Designing an antibody Fv against cell envelope biogenesis protein OmpA

The target is cell envelope biogenesis protein OmpA from Enterobacterales, possibly one domain of it: MARFSREQIEAQIRDQLVRDGFSADVARSAAMRGAEHYTSRPNASIASSLAIAKTYAKPLKRVRDKPDRPHVPGRRKGAYR

The starting Fv, with VH and VL each numbered sequentially: VH: QVQLQESGPGLVKPSETLSLTCTVSGFINSYSELHWVRQAPGKGLEWLGVIYISGTANYNTPFTSRLTISVDTSKNQFSLKLSSVTAADTAVYYCARFLYFNSAHWGQGTLVTVSS VL: EIVLTQSPDFQSVTPKEKVTITCRASQSVEDFLHWYQQKPDQSPKLLIKHAKTLLSGIPSRFSGSGSGTDFTLTINSLEAEDAATYYCQQSFRGPFTFGQGTKLEIK

A model of the two together, with the target as the first chain:
Amino acid sequence: MARFSREQIEAQIRDQLVRDGFSADVARSAAMRGAEHYTSRPNASIASSLAIAKTYAKPLKRVRDKPDRPHVPGRRKGAYR
Amino acid sequence: QVQLQESGPGLVKPSETLSLTCTVSGFINSYSELHWVRQAPGKGLEWLGVIYISGTANYNTPFTSRLTISVDTSKNQFSLKLSSVTAADTAVYYCARFLYFNSAHWGQGTLVTVSS
Amino acid sequence: EIVLTQSPDFQSVTPKEKVTITCRASQSVEDFLHWYQQKPDQSPKLLIKHAKTLLSGIPSRFSGSGSGTDFTLTINSLEAEDAATYYCQQSFRGPFTFGQGTKLEIK
Repeated sequence: MARFSREQIEAQIRDQLVRDGFSADVARSAAMRGAEHYTSRPNASIASSLAIAKTYAKPLKRVRDKPDRPHVPGRRKGAYR
Repeated sequence: QVQLQESGPGLVKPSETLSLTCTVSGFINSYSELHWVRQAPGKGLEWLGVIYISGTANYNTPFTSRLTISVDTSKNQFSLKLSSVTAADTAVYYCARFLYFNSAHWGQGTLVTVSS
Repeated sequence: EIVLTQSPDFQSVTPKEKVTITCRASQSVEDFLHWYQQKPDQSPKLLIKHAKTLLSGIPSRFSGSGSGTDFTLTINSLEAEDAATYYCQQSFRGPFTFGQGTKLEIK
């Protein structure tokens, strides 16, 4: 199987981290680290690259322990630049 | 060319709050990692924390109870508040912005002295 | 937390000589180790990212090597403007940490 490009791996890791509850900007920064691991090591896998990204991201996890003030979301912004 | 500039009082009394603002001449976007680092006179660099435009922040362990970093993207600014300061908090304070580790931009630094 | 220990703390060096500075991490940081130069009264300047990648505009006499826990910054043929304090820094996981610094002076 051909290896994924840096961009493909970065996007896949970023999207997974967003699904895991990380903010988009944290997910991007973590995904860059996963992609660096992937491209710098010929035997790196998607799984090992995701683990590297999570090592970075876990201390930056969104705080869910505090009381949340749910507001009716007026709109969702799309992908932010 | 991105430039960063720290601003705030150069003298703070013990037990009070040190407050600094970093103004970014370029833009602050979702790719920016916004850092504060300090350096006590004659000492090495000490990382204080990072913030993202989402408001997500992470602080160095000794500072978790005293440090708040905030960001205001409409003003291209991010700020530091360090409460309950002592003479040990006397340092040059730097702000820095990193973009995907492709570039790193640092402010010039501002000396903050904690003294009666 | 990940502690970075540099060696030596201080070195006085003759121009044109080779200089080697080491950084040891208390646990693996993979390749997420970076080198900064700080001249007196100036802000730190990033020289090398990800252990080995020289930033644009940095002289080729600077190089970096290592991975995991042991890293080296090398200056081949030291020049007078290289008198500075050098720091390693890791971005593998928070809290991000710096080495204690290595001060180079010209003899």

All structures and outcomes here are computed, so every statement about binding is a prediction from a modeled interface and not a measurement.

1. Q: VH Asn58 rests against target Leu60, while VH Ala104 has no lasting contact. What does VH N58H/A104D do? A: The pair is predicted to diminish binding sharply, and no reliable pose emerges. A ring may fit poorly beside Leu60, or the new charge may disturb CDR-H3, but the two effects cannot be separated.

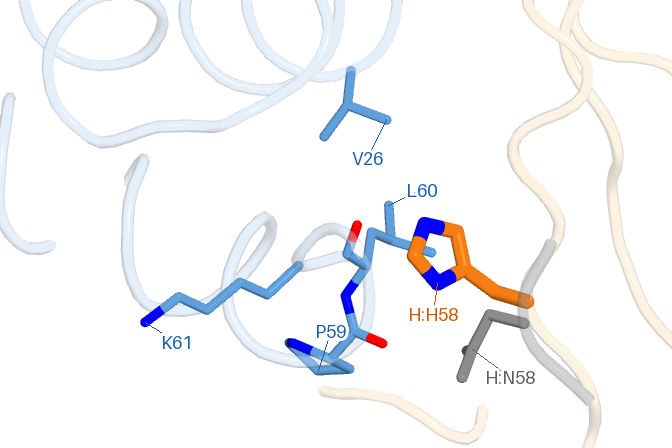
VH N58H is overlaid on the earlier pose near target Pro59 and Leu60, with the old side chain gray, the new one orange and target residues blue. Each close-up shows one of several predicted models, with close polar atoms joined by dashes; the text follows the consensus of the predictions, so the two can differ.

2. Q: VH Tyr52 lies against target Asp25, Val26 and Leu60 and hydrogen-bonds to Tyr56. How does VH Y52L fare? A: It brings a large predicted loss, with no dependable binding geometry. Leucine is hydrophobic too, but probably cannot cover this patch as a broad, flat ring does. The starting design remains the current lead.

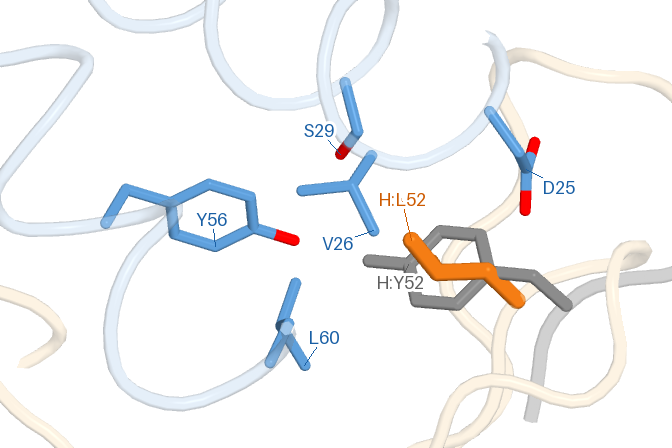
VH Y52L is shown among target Asp25, Val26, Tyr56 and Leu60.

3. Q: VH Thr56 shares target Val26 and Leu60 with VH Tyr52. What follows from VH Y52F/T56V, which removes a hydroxyl from each? A: The predicted effect is positive, and this becomes the current lead. In a shifted pose, Phe52 packs against target Asp25, Val26, Tyr56 and Leu60, while Val56 adds target Val63. VH Tyr59 reaches target Arg64, and VL Glu30 loses its hydrogen bond to target His37. Less polar side chains plausibly suit the Val26 and Leu60 patch, though neither swap can be credited alone.

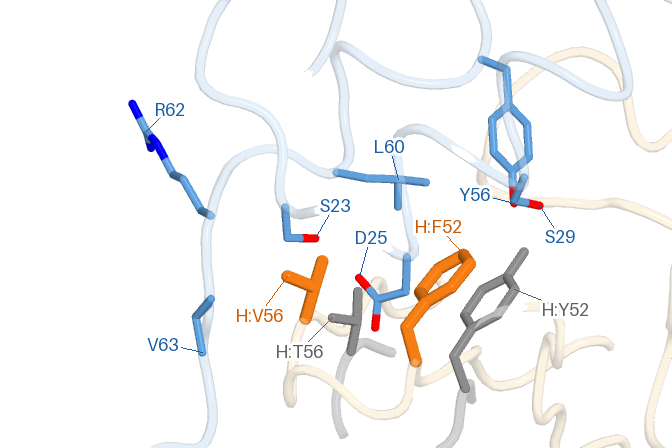
VH Y52F/T56V appears with target Asp25, Tyr56, Leu60 and Val63.

4. Q: VH Ser54 hydrogen-bonds to target Ser23 and Asp25, and its backbone also bonds to Asp25. What happens with VH S54E? A: A large loss is predicted, and the Fv cannot be placed reliably. The likely cause is a longer, negative side chain beside an acidic target residue.

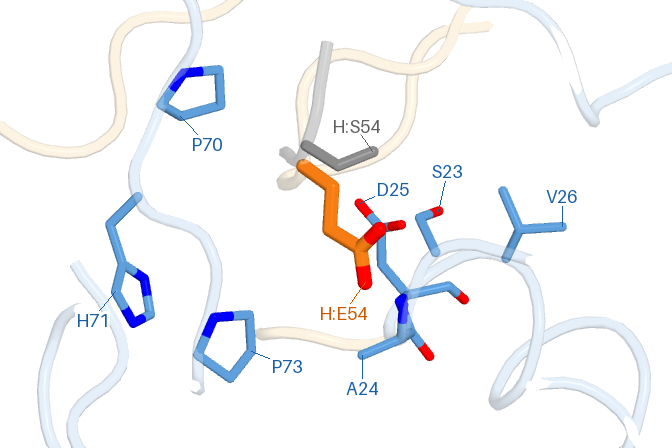
VH S54E is laid onto the earlier pose near target Ser23 and Asp25.

5. Q: VH Phe52 covers the patch around target Val26, and VH Ala57 grazes target Arg62. What comes of VH F52Y/A57D? A: The predicted effect is strongly negative, leaving no trustworthy pose. Tyrosine was compatible with the starting interface, so Asp57 is the likelier cause, although it is not tested alone.

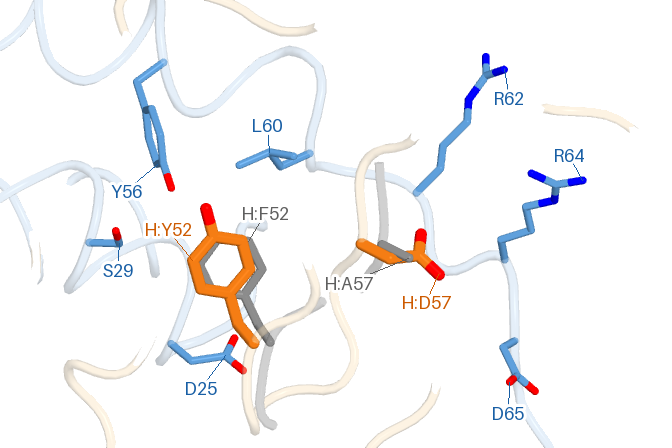
VH F52Y/A57D is overlaid on the earlier pose with target Asp25, Tyr56, Leu60 and Arg62.

6. Q: VH Gly55 skims target Val63, Arg64 and Arg69, while VH Tyr100 leans on target Met32. How does VH G55Y/Y100F compare? A: It is predicted to diminish binding greatly, and no clear pose remains. Replacing glycine might strain CDR-H2, or the Tyr100 hydroxyl might matter.

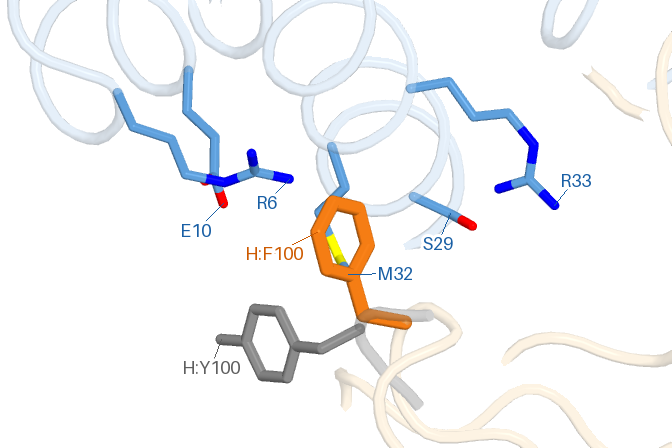
VH Y100F is placed on the earlier pose near target Ser29, Met32 and Arg33.

7. Q: VL Glu30 forms a salt bridge with target Arg41 and touches Ile52. What does shortening it through VL E30D do? A: The swap is predicted to boost binding and joins the current lead. Asp30 keeps both contacts and regains the hydrogen bond to target His37, suggesting that the shorter acid engages all three residues more easily. The pose shifts, and the VH contacts with target Val63 and Arg64 drop away.

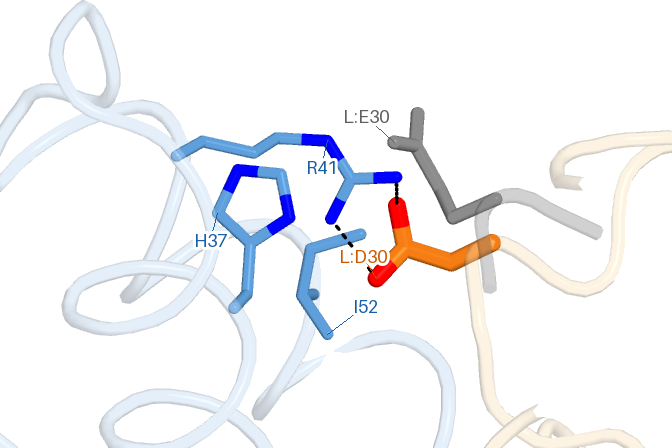
VL E30D is shown with target His37, Arg41 and Ile52.

8. Q: VL Phe96, in CDR-L3, sits against target Tyr56. What is the effect of VL F96V? A: There is a large predicted loss. Val96 makes no steady contact, probably because it is too short to reach the tyrosine. VL Asp30 also leaves target Ile52, and framework VL Ser67 loses a hydrogen bond to target Arg41. New VH contacts with target Pro59 and Glu36 do not appear to compensate.

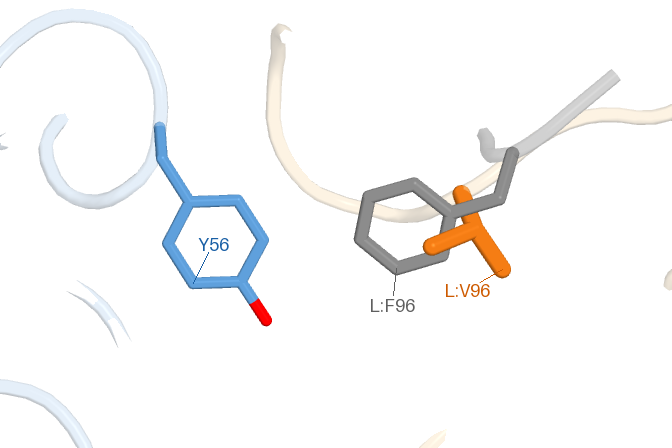
VL F96V appears beside target Tyr56.

9. Q: VL Asp30 engages target His37, Arg41 and Ile52. What if VL D30W puts a large ring there? A: Predicted binding is about unchanged, so Asp30 stays. Tryptophan gives up the salt bridge and hydrogen bond but packs against the same three residues. Broad surface contact seems able to stand in for polar bonds here.

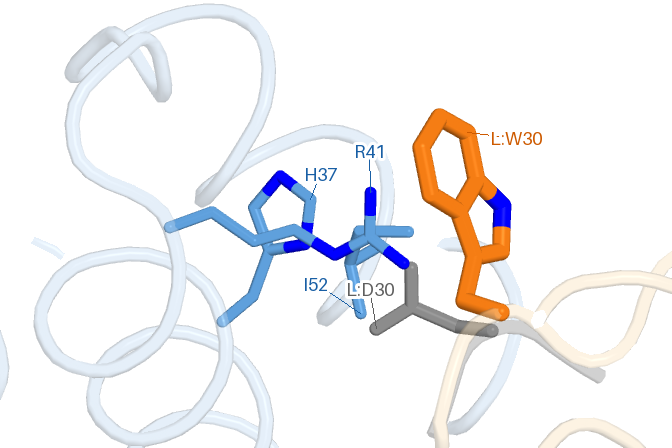
VL D30W is drawn with target His37, Arg41 and Ile52.

10. Q: VL Gly94 only brushes target Pro59. What does the extra methyl of VL G94A do? A: It gives a predicted gain and is carried forward. Alanine still makes scant contact, but VH Asn58 now hydrogen-bonds to the Pro59 backbone. The benefit may be indirect, since alanine is less flexible than glycine and could steady CDR-L3.

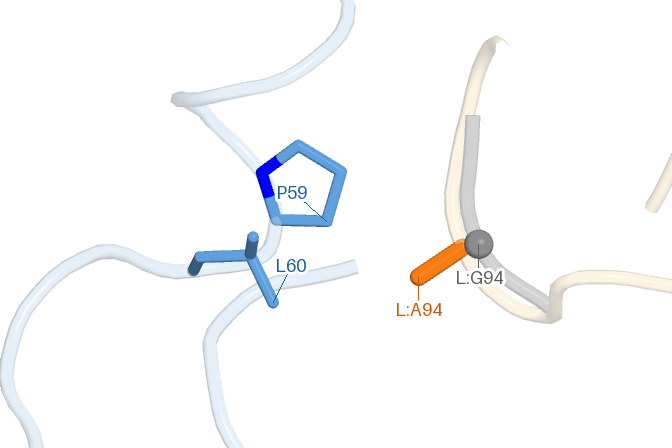
VL G94A is shown near target Pro59 and Leu60.

11. Q: VH Gly55 has no persistent contact in the current lead. How does VH G55R fare? A: The predicted effect is neutral, and glycine is retained. Arginine lies against target Asp65 and forms a salt bridge with it. The cost of desolvating and ordering a long side chain may cancel that attraction.

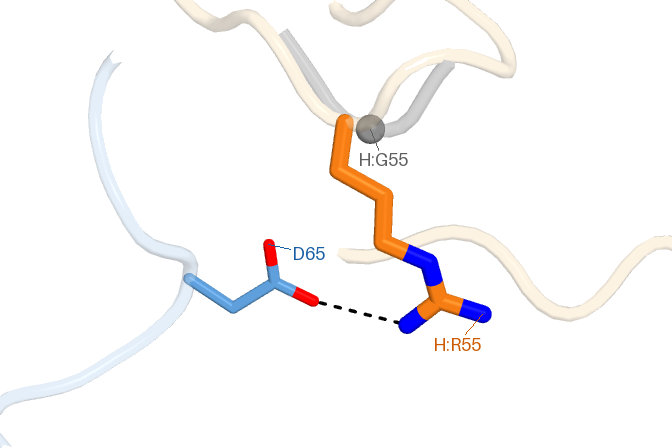
VH G55R appears with target Asp65.

12. Q: VH Phe52 contacts target Asp25, Val26 and Leu60, whereas VH Phe101 hardly reaches target Met32. What does VH F52N/F101R bring? A: The predicted loss is large, with no credible pose. As in step 2, removing the ring at VH 52 is a plausible cause, though Arg101 may contribute.

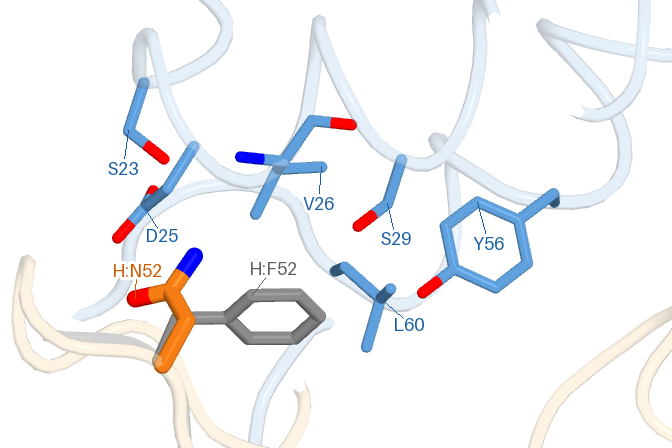
VH F52N is overlaid on the earlier pose among target Asp25, Val26, Tyr56 and Leu60.

13. Q: VH Tyr31 rests on target Arg28, and VL Phe32 on target Arg33, Glu36 and Ile52. What happens with VH Y31F/VL F32R? A: Together they are predicted to diminish binding severely. VH Phe31 keeps Arg28 and adds target Met32. VL Arg32 pairs with Glu36 and bonds to the Arg33 backbone, but sits near the like charge of target Arg41. VL Ser67, Ser91 and Phe92 lose contacts with target Arg41, Arg33 and Ile52, respectively. This disruption points toward the VL swap without isolating it.

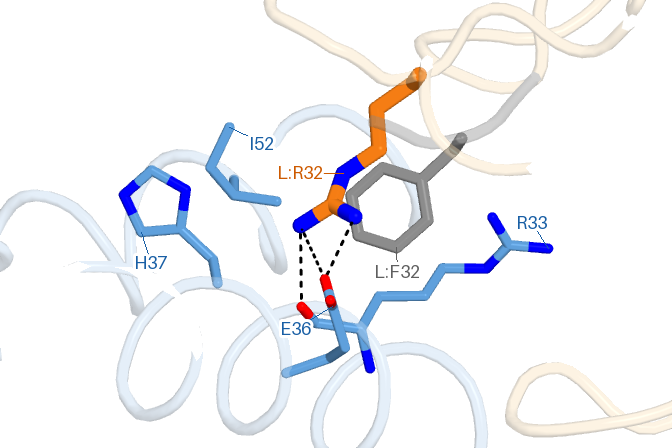
VL F32R is shown among target Arg33, Glu36, His37 and Ile52.

14. Q: VL Ser91 hydrogen-bonds through its backbone to target Arg33. What does VL S91E change? A: Essentially no change in binding is predicted, so serine stays. A salt bridge to Arg33 replaces the backbone bond, while VH Glu33 loses its hydrogen bond to target Ser29. These exchanges probably balance out.

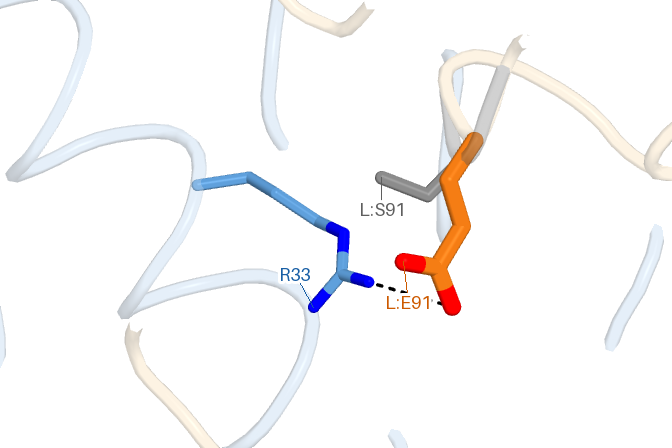
VL S91E is drawn beside target Arg33.

15. Q: VL Phe32 spans target Arg33, Glu36 and Ile52. How does VL F32Q compare? A: The predicted effect is negative. Glutamine only grazes Arg33, VL Asp31 comes near the like charge of target Glu36, and VL Ser67 loses target Arg41. VH Ser54 and Val56 gain contacts with target Arg62, but these apparently cannot replace the ring's packing.

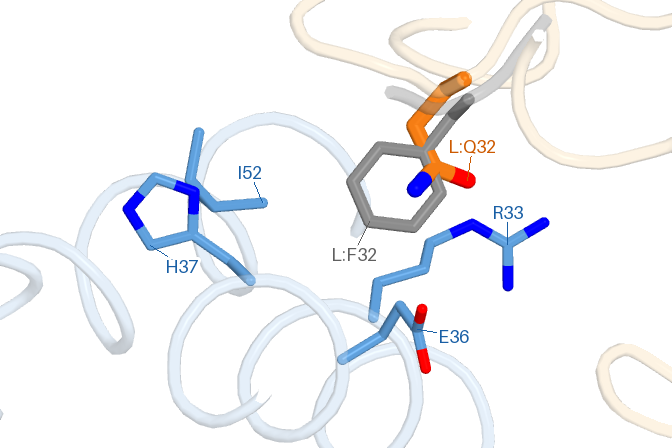
VL F32Q appears with target Arg33, Glu36, His37 and Ile52.

16. Q: VL Phe92 lies against target Ile52 and Thr55. What follows from VL F92L? A: This swap is predicted to boost binding and enters the current lead. Leucine keeps only Thr55, and VL Arg93 loses a contact with target Pro59. The contacts do not explain the gain.

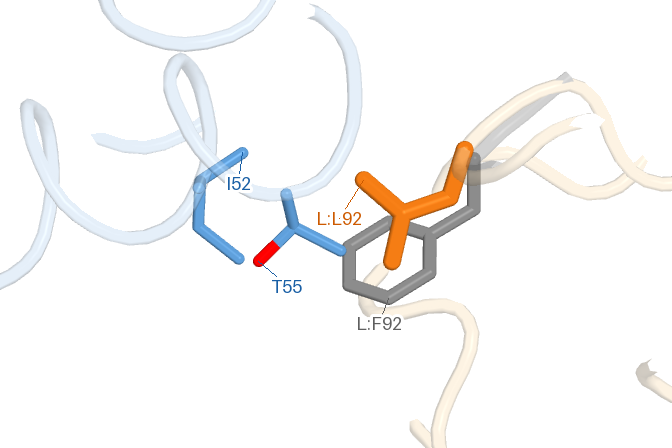
VL F92L is shown with target Ile52 and Thr55.

17. Q: VH Val50 just reaches target Leu60, and the VH Ile53 backbone bonds to target Asp25. What does VH V50I/I53Y do? A: Predicted binding holds level, and neither swap is kept. Ile50 lightly touches target Tyr56 and Leu60, while Tyr53 preserves the backbone bond. The added bulk seems to find little to pack against.

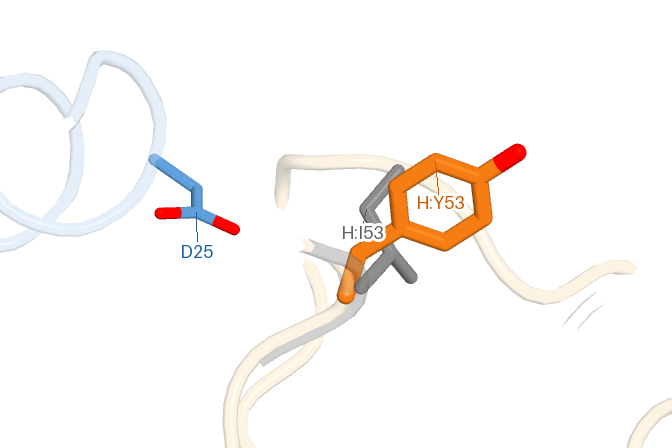
VH I53Y is drawn next to target Asp25.

18. Q: VH Tyr31 packs against target Arg28. What is the effect of VH Y31D? A: Neither a gain nor a loss is predicted, and tyrosine stays. Aspartate forms a salt bridge with Arg28, and VH Ser30 adds a backbone hydrogen bond to it. Charge pairing and ring packing appear to serve about equally here.

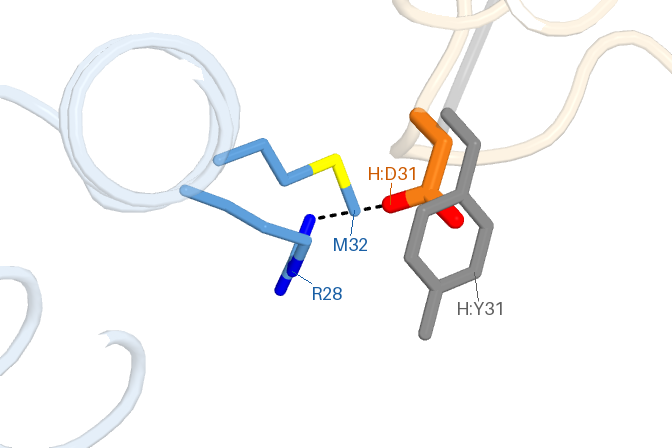
VH Y31D appears with target Arg28 and Met32.

The best design comes from step 16 and carries VH Y52F/T56V and VL E30D/F92L/G94A, a large predicted gain over the start with a confidently modeled interface: VH: QVQLQESGPGLVKPSETLSLTCTVSGFINSYSELHWVRQAPGKGLEWLGVIFISGVANYNTPFTSRLTISVDTSKNQFSLKLSSVTAADTAVYYCARFLYFNSAHWGQGTLVTVSS VL: EIVLTQSPDFQSVTPKEKVTITCRASQSVDDFLHWYQQKPDQSPKLLIKHAKTLLSGIPSRFSGSGSGTDFTLTINSLEAEDAATYYCQQSLRAPFTFGQGTKLEIK

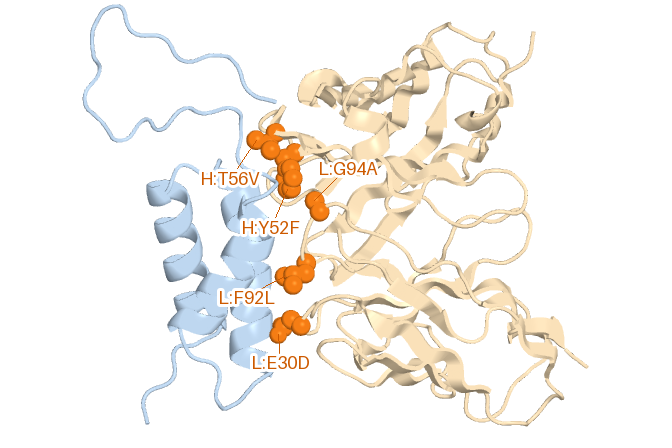
The final complex shows the target in pale blue and the Fv in pale orange, with side chains that differ from the start as orange spheres.

Against this target, the predictions favor aromatic rings at three positions: VH 52 over target Val26 and Leu60, VL 32 across target Arg33, Glu36 and Ile52, and VL 96 against target Tyr56. Phenylalanine serves at all three, accompanied by valine at VH 56, while VH Tyr100 covers target Met32. In CDR-L3, leucine at VL 92 and alanine at VL 94 are preferred, for less certain reasons.

Around these rings, the favored design meets target Asp25 with VH Ser54, target Arg33 with VH Glu33, and target Arg41 with VL Asp30 and Asp31. Tryptophan at VL 30 and aspartate at VH 31 are predicted to do about as well as the residues they replace, and new salt bridges from VH 55 or VL 91 offer no predicted advantage.

The predictions argue against removing any of the three rings or placing glutamate at VH 54 beside target Asp25. More tentatively, since these swaps come only in pairs, they disfavor arginine at VL 32 and aspartate at VH 57.